# Design review: a minibinder against a bacterial DUF4258 protein

This site asks one binder to satisfy several chemistries: a greasy helix face bordered by charges, a strand offering backbone hydrogen bonds, and a loop presenting tryptophan and leucine.

The target, a bacterial DUF4258 domain-containing protein: MNDIVAIVKKIKNRQYEFSKHAVDQTISRDISVSEVEQAISDNAVIIEDYPNDKYGPSCLILGYTQNGRPLHIQCSYPSRWLIKIITLYQPNPELWLENRVRKSK

The starting minibinder, 91 residues long: NELEVKSSGLRYSVELQFAFKTKEGAEKAKEEVSKLPRKDVKVLLFPPQPAPDDDEMFYQLQVFKSSDDKKELKELVDKVFEIAEEVEAEQ

In silico complex, binder last:
Amino acid sequence: MNDIVAIVKKIKNRQYEFSKHAVDQTISRDISVSEVEQAISDNAVIIEDYPNDKYGPSCLILGYTQNGRPLHIQCSYPSRWLIKIITLYQPNPELWLENRVRKSK
Amino acid sequence: NELEVKSSGLRYSVELQFAFKTKEGAEKAKEEVSKLPRKDVKVLLFPPQPAPDDDEMFYQLQVFKSSDDKKELKELVDKVFEIAEEVEAEQ
Repeated sequence: MNDIVAIVKKIKNRQYEFSKHAVDQTISRDISVSEVEQAISDNAVIIEDYPNDKYGPSCLILGYTQNGRPLHIQCSYPSRWLIKIITLYQPNPELWLENRVRKSK
Repeated sequence: NELEVKSSGLRYSVELQFAFKTKEGAEKAKEEVSKLPRKDVKVLLFPPQPAPDDDEMFYQLQVFKSSDDKKELKELVDKVFEIAEEVEAEQ
């Protein structure tokens, strides 16, 4: 099964949890749980891979809310009991080309 | 998919989810969260769920709150994580 497809399935089944850091970010950055679920949908893509993350292997997902808001969501791969959402934010266009590729300096 | 429209009048929300290895741990966590002196907190313990790669089961707990006050949400989050971590350490 494709990793993004498996992740989307877990999100649709509500089989995910937030890290404490990610919950704090939802509050401070005004990102709703509904927006997270909209972003991790059939149009979501994995844009970076993090094999040595502190919560184990994880990836960075680019997705868009219903209103077109871009979100970056870092989460674990789907082999866990619940997918762990590790961090989330709206990508800064000064740092990301088309929300997808890190800009060099 | 339910958008924030059904949270009518309340601007912010949190939805916390935790997985526990034992039913006793999950029930303890649910009990401790339910004792918190905070209103309008929904706590749901799911039926046992199969682990993806083996025959092991886990117990998923959900905690939900809406509020117009981010401080209330942050305080709930801090307490619920403290409870969940304590229960996990006891398993």

All structures and outcomes here are computed, so every binding verdict is a prediction from a modeled interface. Residues belong to the binder unless marked as the target's.

Initially, strand 1 and helix 2 cover target Val23 and Ile27, while Ala19 and Phe58 meet target Trp81 and Leu82. Each variant is built on, and compared with, the best design so far.

## The target's tryptophan loop and the binder's ends

Given p.Lys21Arg, the variant is expected to fall short of the starting design in binding. Both side chains lie against target Trp81, so the contacts leave the loss unexplained.

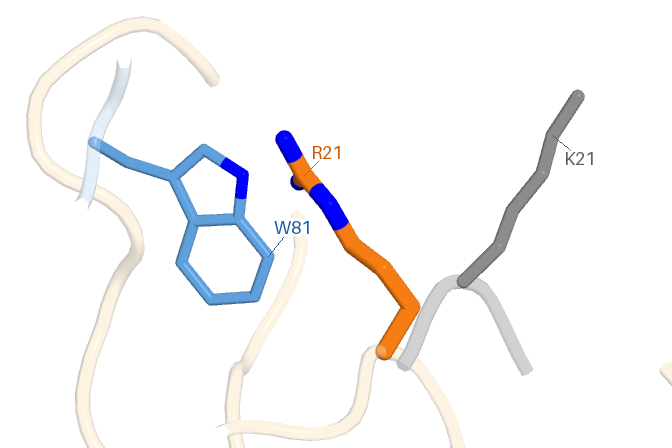
The p.Lys21Arg swap beside target Trp81, with the old side chain gray, the new one orange and target residues blue. These views use one predicted model apiece and draw its polar contacts as dashes; only those that persist from model to model count as bonds in the text.

Think of p.Gln17Asn/p.Ala19Val/p.Gln49Glu as a predicted downgrade to binding. Gln17 originally meets target Tyr16 and Glu17, and Gln49 grazes target Gln15. The variant cannot be placed reliably, and no single swap can be blamed.

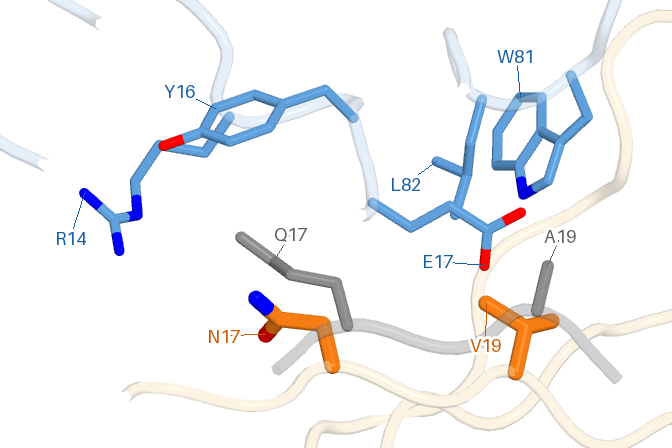
The p.Gln17Asn/p.Ala19Val swaps with target Arg14, Tyr16, Glu17, Trp81 and Leu82.

For p.Asn1Gln, the computed binding result is a loss. Neither amide holds a steady target contact at this terminus, so the interface offers no explanation.

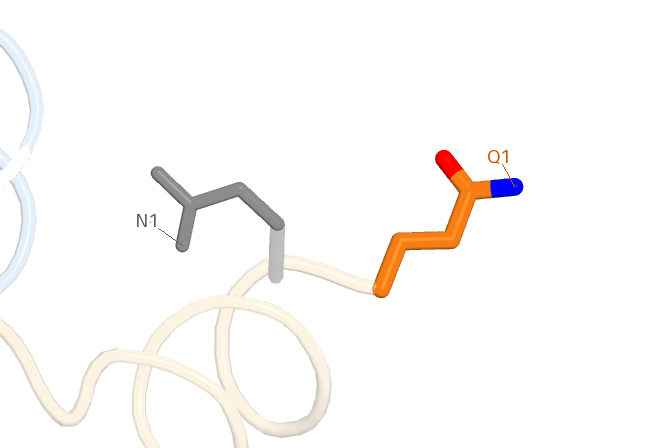
The p.Asn1Gln swap, old binder overlaid on the new pose, with no target residue close enough to draw.

The predicted binding outcome for p.Pro52Tyr/p.Phe81Glu is a large loss, with no trustworthy pose. Pro52 originally rests on target Arg80, and Phe81 on target Ser19, Lys20 and Val23. Replacing that ring with a carboxylate plausibly costs hydrophobic burial, though the loop swap may contribute.

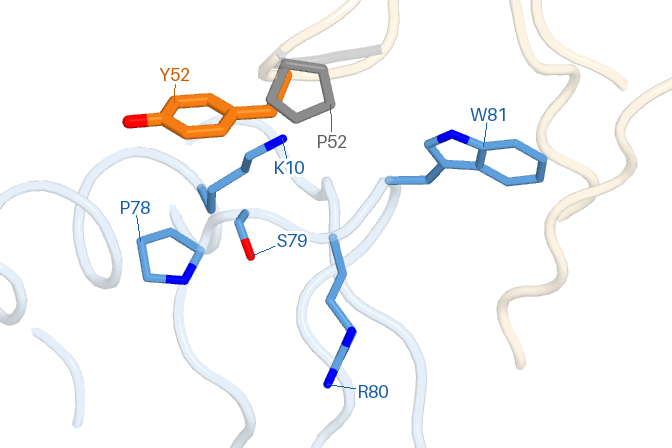
The p.Pro52Tyr swap, overlaid on the earlier pose, with target Lys10, Pro78, Arg80 and Trp81.

The p.Glu88Arg swap may render the binder far more potent, by prediction. Glu88, in the C-terminal loop, has no steady partner, whereas Arg88 forms a salt bridge with target Glu17. The pose shifts: Gln17 hydrogen-bonds to the backbone of target Tyr16, and Ala19's backbone to target Glu17, although Glu15 loses its salt bridge to target Arg14. Charge pairing apparently helps seat strand 1. This becomes the best design so far.

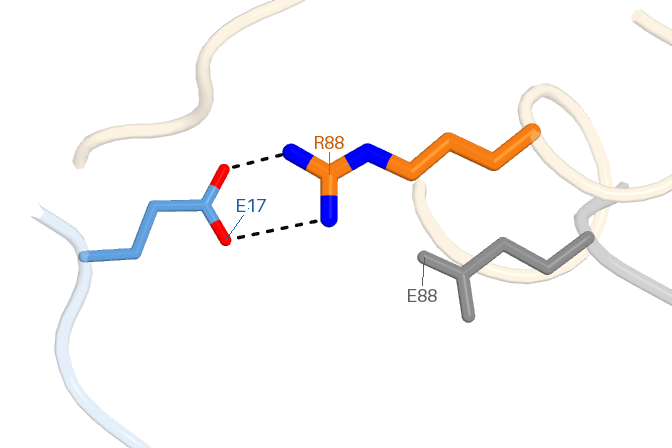
The p.Glu88Arg swap with target Glu17.

## Strand 1 and its neighbors

As for p.Glu15His/p.Glu56Gln/p.Phe58Tyr, the binder ends up with far worse predicted binding. His15 still meets target Val33, and Gln56 settles against target Trp81. Tyr58 keeps that tryptophan but trades target Arg14 and Gln15 for Leu82. Gln17's hydrogen bond to target Tyr16 disappears, suggesting a poorer strand fit.

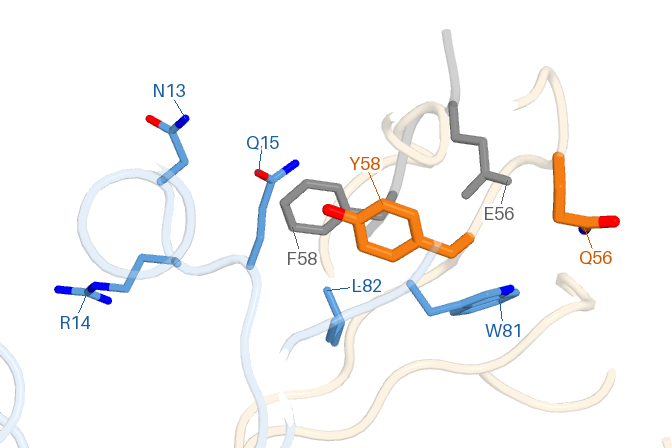
The p.Glu56Gln/p.Phe58Tyr swaps with target Asn13, Arg14, Gln15, Trp81 and Leu82.

Given p.Tyr12Leu/p.Glu15Ser/p.Leu16Glu, binding is expected to fall far short of the best design so far. No dependable pose emerges. Putting a charge where Leu16 covers target Val23 is a plausible cause, but it is not tested alone.

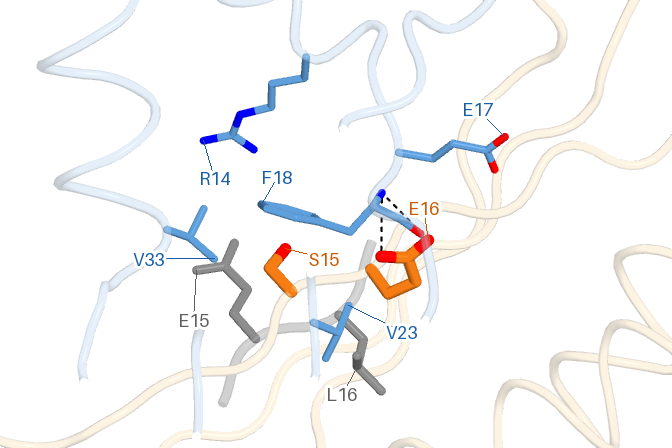
The p.Glu15Ser/p.Leu16Glu swaps with target Arg14, Glu17, Phe18, Val23 and Val33.

Think of p.Tyr12Asn/p.Glu15Ser as a large predicted downgrade. Position 12 still only brushes target Asp30, and position 15 still touches target Val33. However, the pose moves and the hydrogen bonds from Gln17 and Ala19 to target Tyr16 and Glu17 vanish, which may explain the drop.

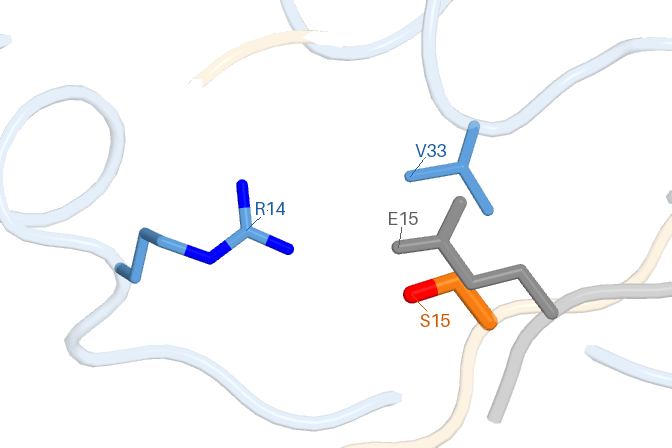
The p.Glu15Ser swap with target Arg14 and Val33.

## Helix 2 and the flanking contacts

For p.Lys70Arg, the computed binding result is a loss. Lys70, on helix 2, hydrogen-bonds to the backbone of target Ile27 and pairs with target Asp30. Arginine keeps only the packing against that isoleucine, so lysine's compact charged tip seems the better fit.

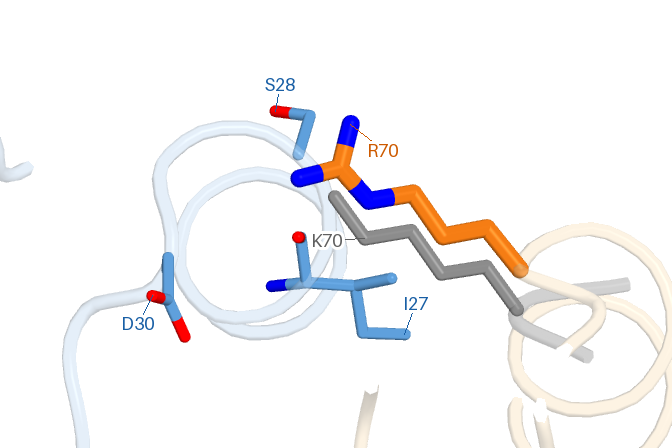
The p.Lys70Arg swap with target Ile27, Ser28 and Asp30.

The predicted binding outcome for p.Gln62Lys/p.Leu76Phe is a wash. Lys62 brings a positive charge near target Arg14, which glutamine only grazes, and position 76 stays off the interface. Pro50 and Asp53 gain polar contacts with target Asn13 and Lys10, perhaps offsetting those that Lys70 loses. Neither swap is kept.

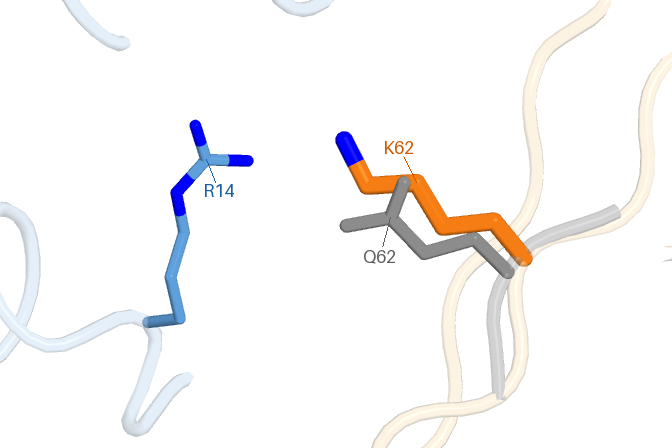
The p.Gln62Lys swap with target Arg14.

The p.Lys21Leu swap may leave the binder far less potent, by prediction. Leucine gives up lysine's contact with target Trp81, and Ala19 loses that ring too. A long, cationic side chain probably reaches the indole better than a shorter, branched one.

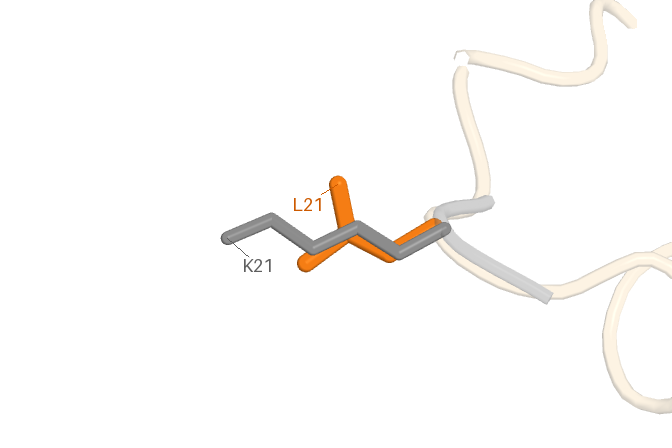
The p.Lys21Leu swap, old binder overlaid on the new pose, with no target residue close enough to draw.

As for p.Tyr12Phe/p.Asp54Glu/p.Phe81Ile, the binder ends up with far worse predicted binding and an uncertain pose. Tyr12 and Asp54 are marginal contacts, so suspicion falls on losing Phe81's broad ring against the target helix.

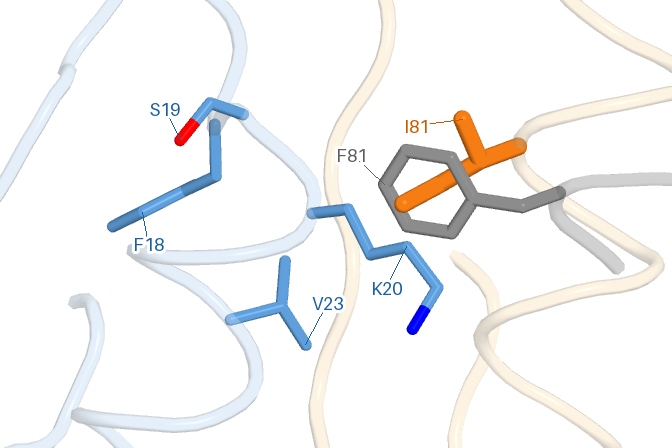
The p.Phe81Ile swap with target Phe18, Ser19, Lys20 and Val23.

Given p.Phe18Asn/p.Lys21Trp/p.Phe81Asn, binding is expected to fall far short, again without a reliable pose. Phe18 only skims target Glu17, but Lys21 and Phe81 are established contacts. Every replacement of Phe81 accompanies a large loss, though always alongside other swaps.

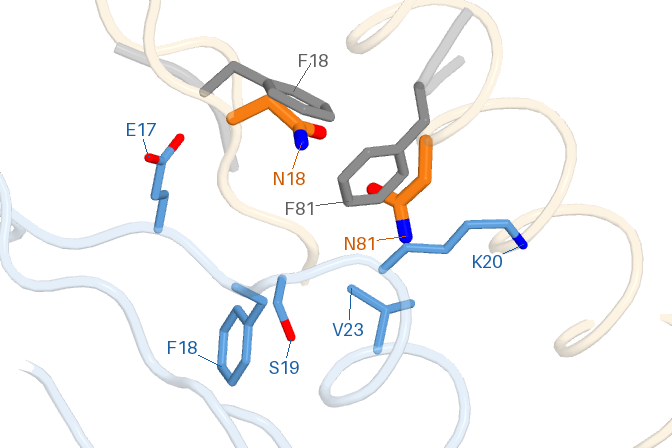
The p.Phe18Asn/p.Phe81Asn swaps with target Glu17, Phe18, Ser19, Lys20 and Val23.

## The strand edge and surrounding loops

Think of p.Ala19Val/p.Lys21Arg as a predicted upgrade. Val19 retains alanine's backbone hydrogen bond and its contacts with target Trp81 and Leu82, and adds packing against target Glu17. Arg21 stays on the tryptophan. Valine's extra bulk and strand preference plausibly help, since p.Lys21Arg alone loses on the starting design, but the backgrounds differ. Both swaps carry forward.

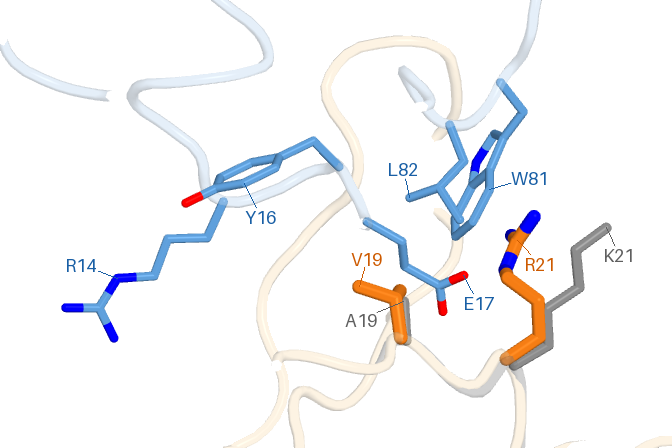
The p.Ala19Val/p.Lys21Arg swaps with target Arg14, Tyr16, Glu17, Trp81 and Leu82.

For p.Glu15Ser alone, the computed binding result is a large loss. Serine still touches target Val33, and Glu4 gains contacts nearby, but Gln17 and Lys70 lose their hydrogen bonds to the target backbone. Glu15 seems to support the wider arrangement, so this swap may also explain part of the earlier losses that include it.

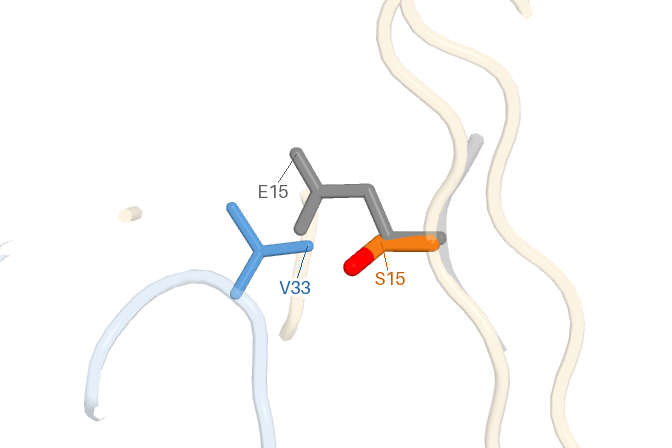
The p.Glu15Ser swap with target Val33.

The predicted binding outcome for p.Ala51Phe/p.Phe58Tyr/p.Asp78Tyr is a large loss. Phe51 spreads from target Trp81 onto Gln15 and Leu82, while Tyr58 stays on the tryptophan. Tyr78 forfeits aspartate's salt bridge to target Lys20, and Val19 loses its packing on target Glu17. The added aromatic bulk evidently fails to compensate.

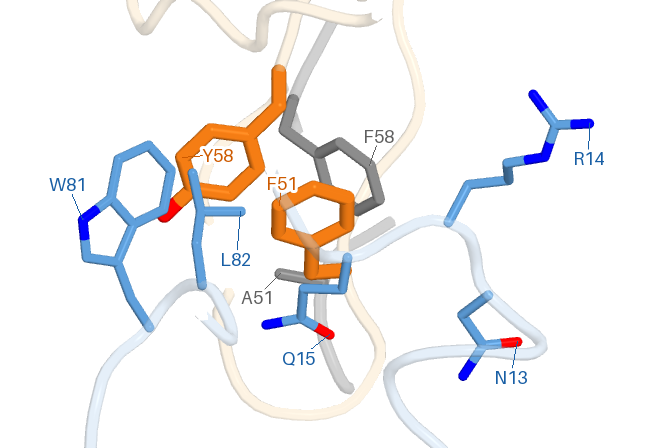
The p.Ala51Phe/p.Phe58Tyr swaps with target Asn13, Arg14, Gln15, Trp81 and Leu82.

The p.Asp78Asn swap may leave the binder about equally potent, by prediction. A hydrogen bond replaces the salt bridge to target Lys20, and the packing remains, suggesting that a small polar partner suffices. Asp78 stays.

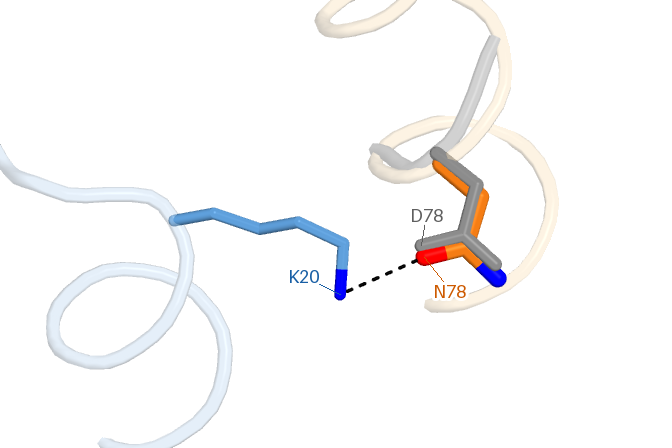
The p.Asp78Asn swap with target Lys20.

As for p.Val19Pro/p.Lys74Ser, the binder ends up with worse predicted binding. Proline preserves valine's packing but, lacking an amide hydrogen, loses the backbone bond to target Glu17. Ser74 scarcely reaches target Ile27, which lysine leans on. Either change could be responsible.

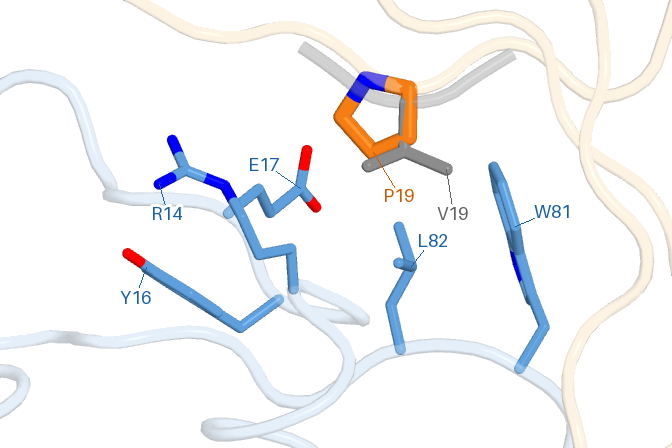
The p.Val19Pro swap with target Arg14, Tyr16, Glu17, Trp81 and Leu82.

Given p.Lys30Arg/p.Pro52Glu/p.Ile83Ala, the variant is expected to surpass the best design so far in binding. Positions 30 and 83 make no steady target contact. Pro52 by now rests on target Asn13 and Gln15, whereas Glu52 lies against target Lys10 and Asn13 and hydrogen-bonds through its backbone to target Gln15. Gln49 and Asp53 gain hydrogen bonds to target Asn13 and Gln15, respectively. Freeing the loop from proline is a plausible cause, though not isolated. All three swaps are kept.

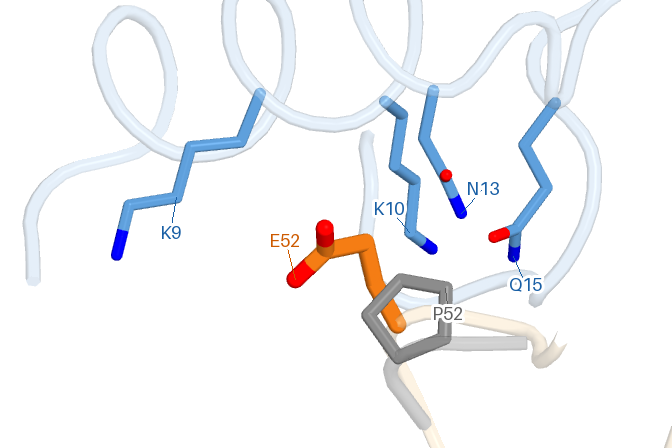
The p.Pro52Glu swap with target Lys9, Lys10, Asn13 and Gln15.

## What this target wants

The best design overall carries p.Ala19Val/p.Lys21Arg/p.Lys30Arg/p.Pro52Glu/p.Ile83Ala/p.Glu88Arg. It has a confidently modeled interface and is predicted to bind far better than the start.

Its sequence: NELEVKSSGLRYSVELQFVFRTKEGAEKAREEVSKLPRKDVKVLLFPPQPAEDDDEMFYQLQVFKSSDDKKELKELVDKVFEAAEEVRAEQ

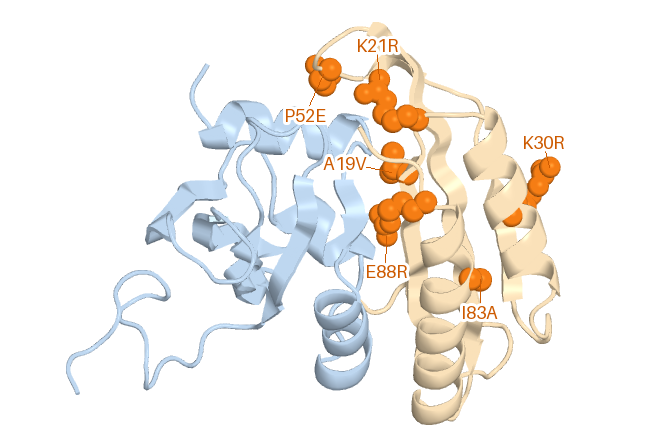
The final complex, target pale blue and binder pale orange, with side chains that differ from the start as orange spheres.

The predictions favor hydrophobic cover for target Val23 and Ile27, supplied by Val14, Leu16, Leu73, Val77 and Phe81. Along the target strand, they favor Gln17 and Val19 hydrogen-bonding to target Tyr16 and Glu17, with Glu15 retained nearby and Arg88 pairing with that target glutamate.

Around target Trp81, they favor Phe58 and a long, positive residue at 21. At the edges, they favor Lys70 for target Asp30, aspartate or asparagine at 78 for target Lys20, and a polar stretch from 49 to 53 facing target Lys10, Asn13 and Gln15.

They disfavor serine at 15, leucine at 21 and arginine at 70. With less certainty, because those swaps come in groups, they also argue against charge at 16, proline at 19, tyrosine at 58 and replacing Phe81.